Researcher: The target is the LigA subunit of the aromatic-ring opening dioxygenase LigAB, from Microbacteriaceae.

Target sequence: MYSLHKLLWEIRKDPELAKRFRADPSVVLNEYGLEGDAREAMLTLDFKKLHEIGANPYLIYFCALQLQVGRESYYEQIREGKN

Starting binder: MSVEELAERLARRFMRSKRSFEEKVEIAKRIVRSEPGLSEKVADEIVFGLNELLESEDPEEDLVDLVYIGFYAYPDLGPKLYRIIERIEEEIDQ

The predicted pose of the binder on its target:
Amino acid sequence: MYSLHKLLWEIRKDPELAKRFRADPSVVLNEYGLEGDAREAMLTLDFKKLHEIGANPYLIYFCALQLQVGRESYYEQIREGKN
Amino acid sequence: MSVEELAERLARRFMRSKRSFEEKVEIAKRIVRSEPGLSEKVADEIVFGLNELLESEDPEEDLVDLVYIGFYAYPDLGPKLYRIIERIEEEIDQ
């Protein structure tokens, strides 16, 4: 949980990290030591799963904005999971 | 009133009231932390979202979204979220 929140927060605060994550998420996930369900949810940008794991839904939202996920796409995910 | 209408009304009032933006965020945070029966974890998560508005490029749009997230992320807390919003609206207009 700590590593996941740290990655989300740093993506939110650091546009260059956000760009790196969009370009090659696996490298960034390795650097943060993310494994298992958290890693898979970040790889697929499964925001509902991140919340189910226990991540702060507001942090997820602002991280999603920084990764340039559209607001409408985000809403569809949290309402129905994936559509 | 739908969640969409409530979110848009709160965001409009929040942006149009005469208090400074920072003061309105502090009012909202205090109201969230004072809500009876709201867990410390949930209050901390909402307060995080409110603090992020201070650095937002589009705080009105983000406020709408914060209301939506509250209702969808905490489905059992709808009545408390309605009360929080009404209290925020009332205090920011004073």

Modeller: All structures and binding effects here are computed, not measured.

Researcher: With the starting binder as the template, would L66F plus A73T mature affinity?

Modeller: No, predicted affinity erodes. Binder Phe66 keeps the leucine's contacts with target Tyr58 but loses target Phe62. Binder Thr73 adds target His51, while binder Ile69 and Tyr74 leave target Pro57. Neither change can be blamed alone.

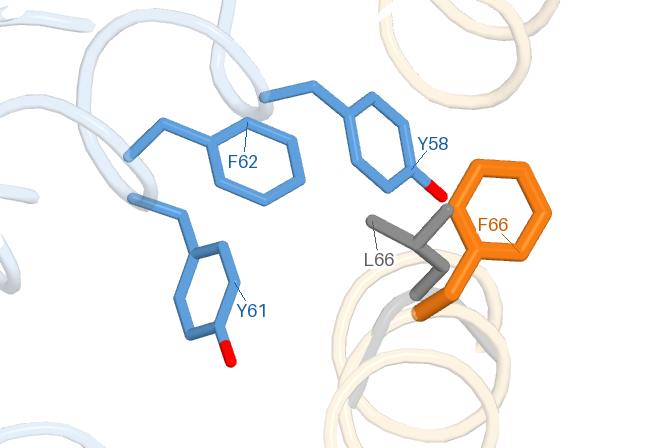
L66F beside target Tyr58, Tyr61 and Phe62, with the old side chain gray, the new one orange and target residues blue. The close-ups each come from a single predicted structure, whose polar contacts are dashed; the text goes by what most predictions agree on, which may be fewer bonds.

Researcher: Summarise the binding consequence of E55D with I69W.

Modeller: Greatly reduced predicted binding, with no reliable placement of the binder. In the template, Glu55 pairs with target Lys13, and Ile69 nestles among target Pro57, Tyr58, Tyr61 and Tyr74. Tryptophan may be too bulky there, though its effect isn't isolated.

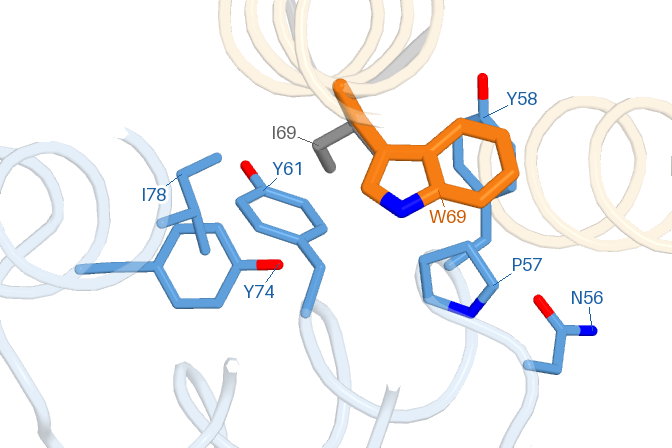
I69W laid onto the template's pose, among target Pro57, Tyr58, Tyr61 and Tyr74.

Researcher: Is the mutant with I46V and F48L the better binder?

Modeller: No, it is predicted comparable, so the template stays. On the binder's third helix, Val46 still meets target Tyr58, while Leu48 only grazes target Tyr58 and Leu59, where phenylalanine sits snugly. Some trimming seems tolerated here.

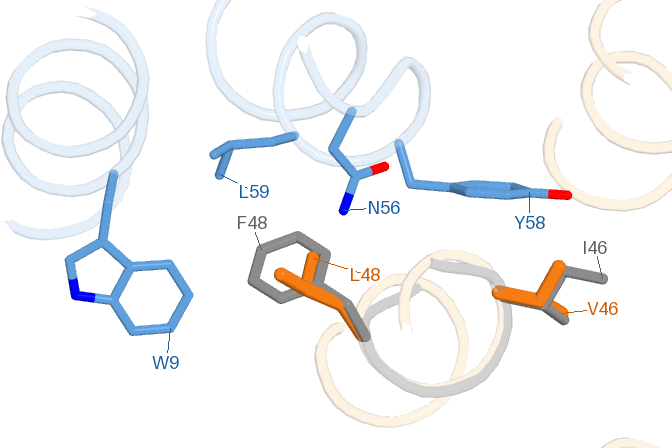
F48L and I46V near target Trp9, Asn56, Tyr58 and Leu59.

Researcher: Is binding lost with L66F and Y68K?

Modeller: No, a gain is predicted, and both enter the template. On the binder's fourth helix, Lys68 keeps the tyrosine's contact with target Tyr75 and adds a salt bridge to target Glu72. Binder Phe66 again holds target Tyr58 without Phe62. The new charge pair is a plausible cause, but Y68K never appears alone.

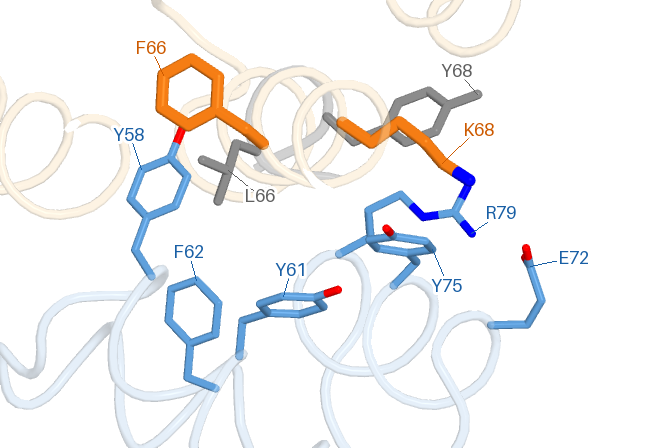
L66F and Y68K with target Tyr58, Phe62, Glu72 and Tyr75.

Researcher: Would E45I with E55Y be worth keeping?

Modeller: No, modelled binding declines sharply. Binder Ile45 retains the glutamate's contacts with target Asn56 and Pro57 and adds Tyr58, but binder Tyr55 gives up the salt bridge to target Lys13. Binder Lys41 also loses its hydrogen bond to the target's Gly54 backbone. Extra packing apparently doesn't repay these polar losses.

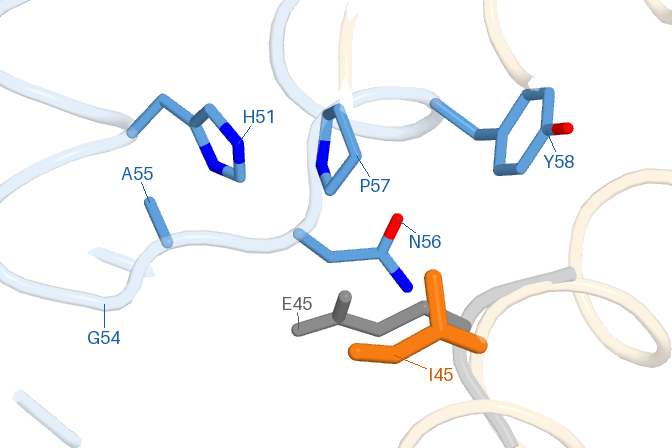
E45I beside target Gly54, Asn56, Pro57 and Tyr58.

Researcher: Would E61G bind more weakly than the template, or more strongly?

Modeller: Far more weakly, by prediction. Binder Glu61 only brushes target Arg71, so losing that contact hardly explains the drop. Glycine may loosen the fourth helix, and the bridge from binder Lys68 to target Glu72 also disappears.

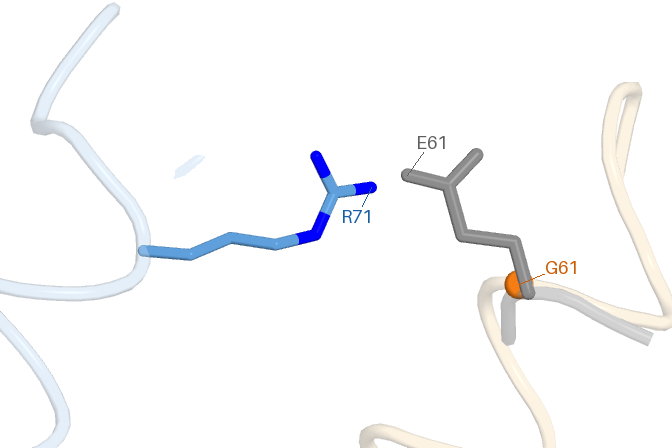
E61G near target Arg71.

Researcher: Would F66Y count as an affinity-maturing change?

Modeller: No, computed affinity falls. Binder Tyr66 keeps the packing and backbone hydrogen bond with target Tyr58 and even adds target Phe62. The contacts don't explain the decline, though partly burying a hydroxyl could carry a cost.

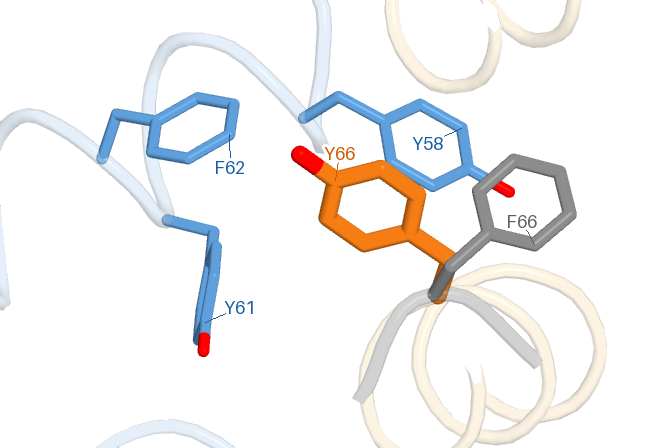
F66Y against target Tyr58, Tyr61 and Phe62.

Researcher: What is the consequence of E45V with K68A?

Modeller: Much reduced binding is expected. Binder Ala68 still touches target Tyr75 but cannot pair with target Glu72. Binder Val45 adds target Tyr58, as isoleucine does, and the hydrogen bond to target Gly54 again goes. Either change could be responsible.

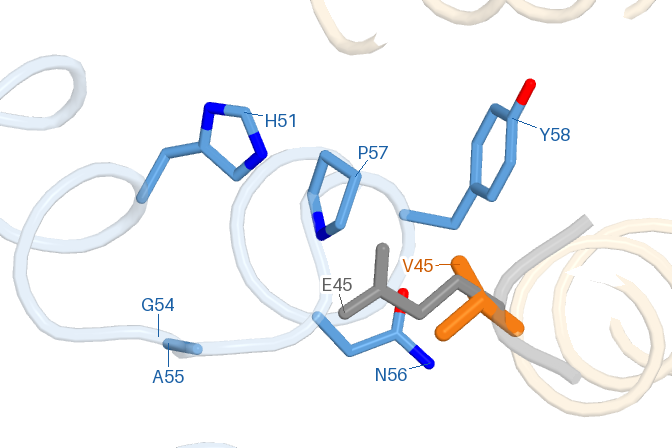
E45V beside target Gly54, Asn56, Pro57 and Tyr58.

Researcher: Is A73R predicted to be the better binder?

Modeller: No, it is predicted far worse. Binder Ala73 touches only target Pro57, whereas arginine also reaches target Lys48, His51 and Ile78. That puts a long, positive side chain beside a lysine, and binder Lys68 loses its salt bridge. Crowding or repulsion may outweigh the added contact.

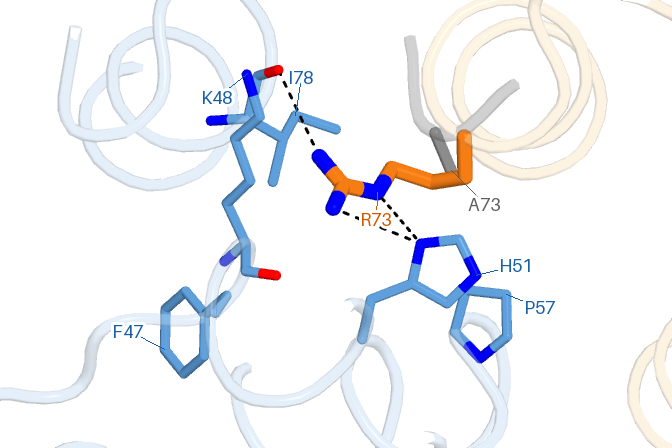
A73R among target Lys48, His51, Pro57 and Ile78.

Researcher: Is binding lost with G49A and D65E?

Modeller: No, predicted binding rises, and both join the template. Binder Ala49 rests against target Tyr58, which glycine scarcely reaches, and may also steady the third helix. Binder Glu65 keeps the aspartate's hydrogen bond to target Tyr75, but loses the one to target Tyr61 and the salt bridge to target Arg71. The credit can't be divided.

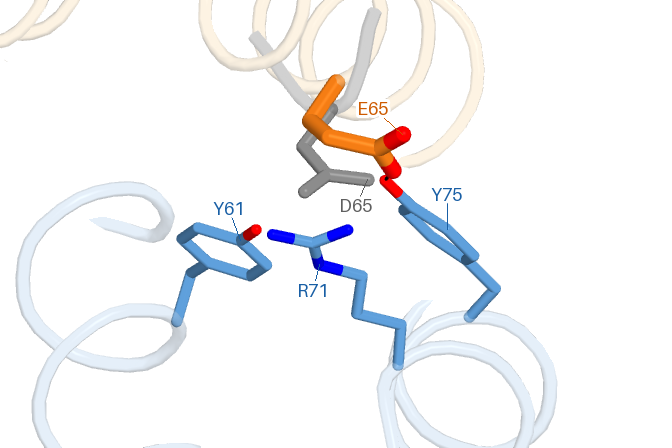
D65E with target Tyr61, Arg71 and Tyr75.

Researcher: If E45R and I69P were adopted, would they be worth keeping?

Modeller: No, computed binding drops steeply, and no dependable complex emerges. The template's Glu45 lies against target Asn56 and Pro57, and its Ile69 fills a tyrosine-lined hollow. Proline probably disrupts both that packing and the fourth helix, though the arginine may contribute.

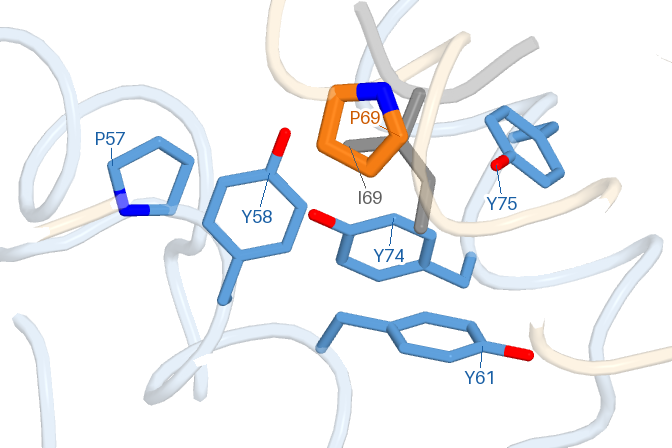
I69P with target Pro57, Tyr58, Tyr61, Tyr74 and Tyr75.

Researcher: Would E45Y with E61Q be weaker or stronger than the template?

Modeller: Much weaker, the prediction says. Binder Tyr45 adds target His5 and Ala55 and a hydrogen bond to the target's Gly54 backbone. However, neutral binder Gln61 forfeits the salt bridge that Glu61 makes to target Arg71 in this template, and binder Ile69 leaves target Tyr74. Those losses may dominate.

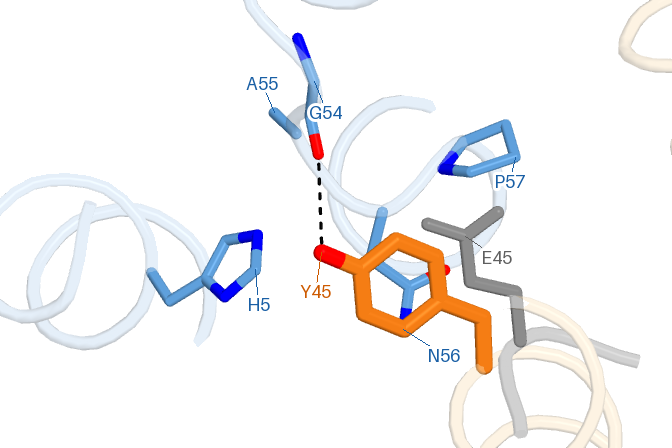
E45Y near target His5, Gly54, Ala55, Asn56 and Pro57.

Researcher: Would E45R with I46E mature affinity?

Modeller: No, modelled affinity erodes badly. Binder Arg45 gains a hydrogen bond to the target's Gly54 backbone, and binder Glu46 gains one to target Tyr58, which isoleucine only skims. Meanwhile binder Lys41 and the Phe66 backbone lose their bonds to those same partners, so the new bonds seem merely to displace existing ones.

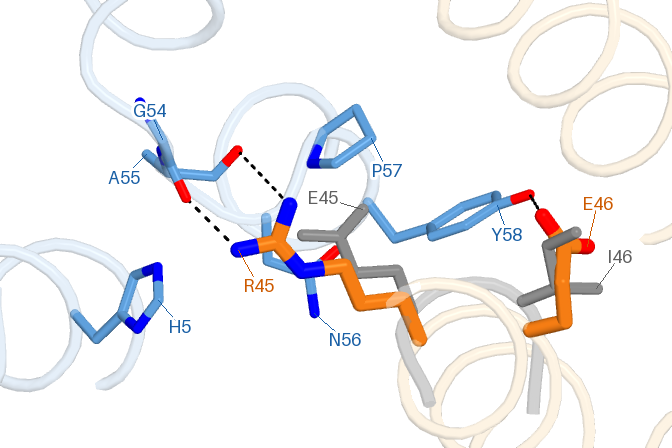
E45R and I46E beside target Gly54, Asn56, Pro57 and Tyr58.

Researcher: Sum up the effect of I69Y with A73N.

Modeller: Predicted binding is greatly reduced, and the pose is too uncertain to read contacts from. The template's Ile69 and Ala73 both sit against target Pro57. Larger, more polar replacements plausibly fit that nonpolar surface poorly.

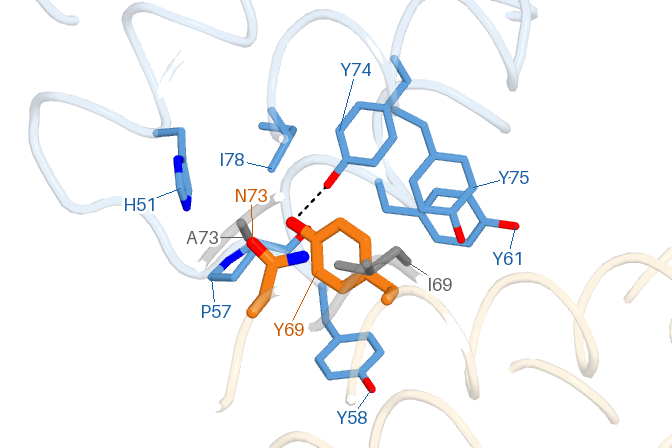
I69Y and A73N with target His51, Pro57, Tyr58 and Tyr61.

Researcher: Is the mutant with E61Q and F66P the better binder?

Modeller: No, it is predicted worse. Binder Gln61 again loses the bridge to target Arg71. Binder Pro66 preserves the backbone hydrogen bond to target Tyr58, but not the ring's packing against target Tyr58 and Phe62. Proline may also strain the helix.

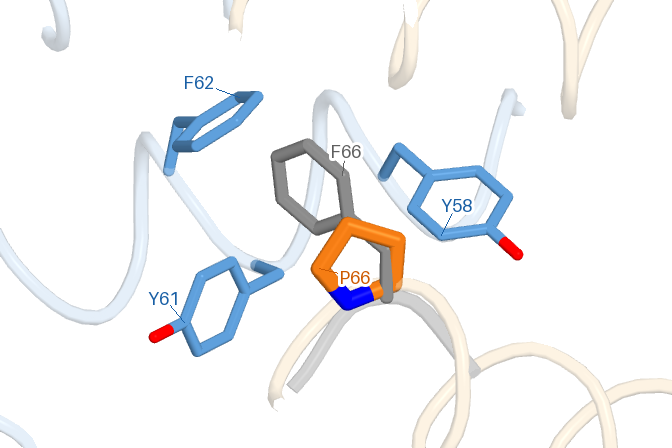
F66P beside target Tyr58, Tyr61 and Phe62.

Researcher: Is binding lost with E52M and A73I?

Modeller: Yes, computed binding declines heavily. Binder Met52 trades a salt bridge with target Arg12 for contacts with target Trp9, Tyr58 and Leu59. Binder Ile73 reaches past target Pro57 to Ile78, while binder Lys41 leaves target Gly54 and binder Phe48 leaves target Tyr58. This pair alone can't show which change hurts.

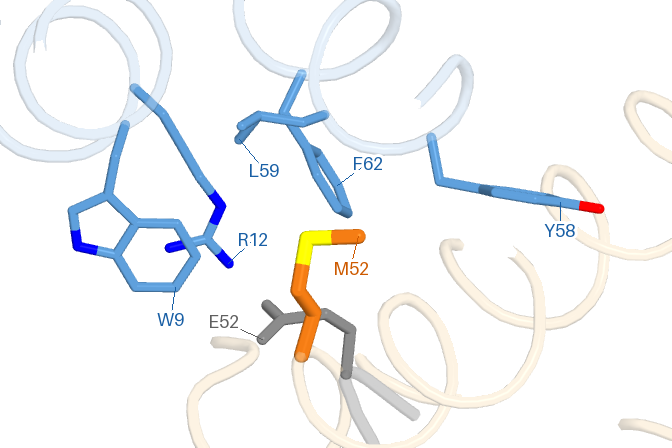
E52M among target Trp9, Arg12, Tyr58, Leu59 and Phe62.

Researcher: Would E52M alone be worth keeping?

Modeller: Not especially; predicted binding barely changes, and the template stays. Binder Met52 keeps target Phe62, and new packing against target Trp9 may offset the lost salt bridge. That points to A73I, alone or in combination, as the previous mutant's problem.

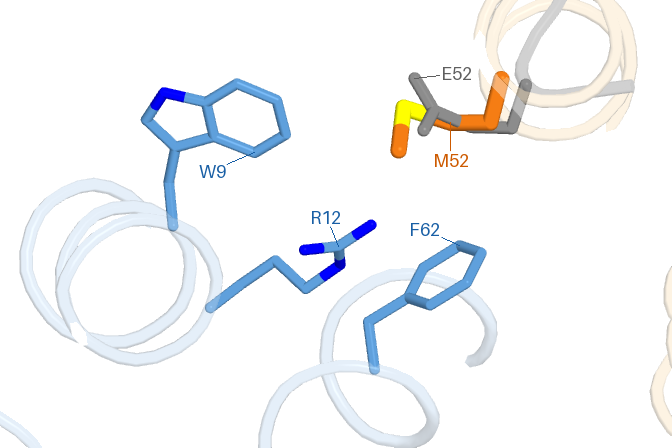
E52M with target Trp9, Arg12 and Phe62.

Researcher: Would Y74L bind more weakly or more strongly?

Modeller: More weakly, by prediction. In the loop after the fourth helix, binder Tyr74 lies against target His51 and Pro57. Leucine keeps the proline but swaps the histidine for target Tyr58. A broad aromatic ring may cover this patch better.

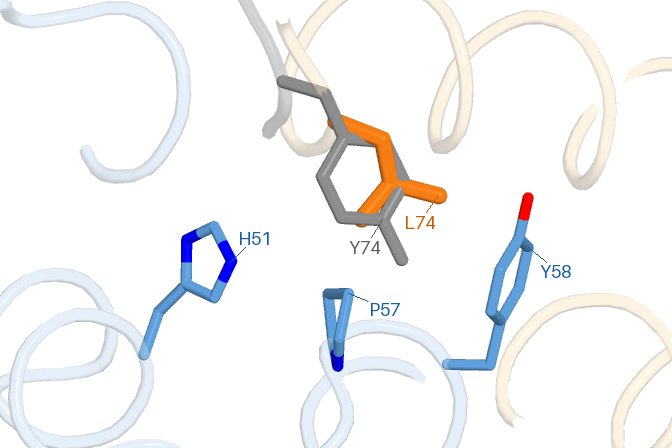
Y74L near target His51, Pro57 and Tyr58.

Researcher: Would E65A be considered an affinity-maturing change?

Modeller: Yes, predicted affinity improves, and the template takes it. Binder Ala65 gives up contact with target Arg71 and the hydrogen bond to target Tyr75, resting instead against the target's Tyr61 and Tyr75. Binder Asp62 regains a hydrogen bond to target Tyr61, and binder Glu52 and Glu55 pair with target Lys13, although binder Glu61 loses its bridge. A small, helix-favoring residue may let the surfaces settle together.

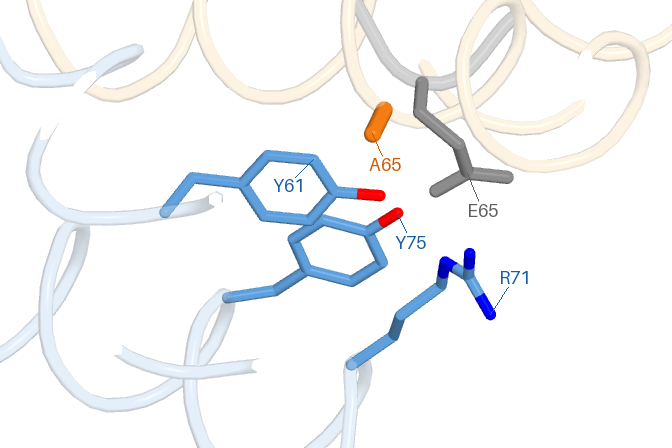
E65A beside target Tyr61, Arg71 and Tyr75.

Researcher: Which design is best overall?

Modeller: That last mutant, predicted to bind far better than the start and with a confidently modelled interface. Relative to the start, it carries G49A, D65A, L66F and Y68K.

Final sequence: MSVEELAERLARRFMRSKRSFEEKVEIAKRIVRSEPGLSEKVADEIVFALNELLESEDPEEDLVAFVKIGFYAYPDLGPKLYRIIERIEEEIDQ

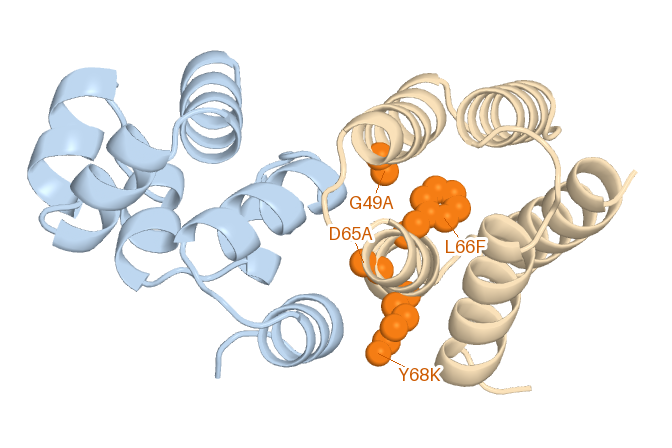
The final complex, with the target pale blue, the binder pale orange and side chains that differ from the start as orange spheres.

Researcher: What does this target want from a binder?

Modeller: The predictions favor two helices covering target Pro57, Tyr58, Tyr61, Phe62 and Tyr75 with closely fitting nonpolar side chains. On the binder, that means isoleucine at the central position 69, alanine at 49, 65 and 73, phenylalanine rather than tyrosine at 66, and tyrosine rather than leucine at 74. The backbone at binder Phe66 and Gly70 hydrogen-bonds to target Tyr58. Among the gains, only alanine at 65 is isolated by a single change.

Around that core, they favor complementary charges: binder Lys68 for target Glu72, binder Glu52 and Glu55 for target Arg12 and Lys13, and binder Glu61 and Asp62 near target Arg71. The binder tolerates methionine at 52 and modest trimming at 46 and 48.

They disfavor glycine at binder position 61 and larger side chains at 73. Judging only from paired changes, they also disfavor proline in the fourth helix, aromatics at 69 and replacing binder Glu45. Extra contacts alone are a poor guide, since many mutants that add some lose others and are predicted to bind worse.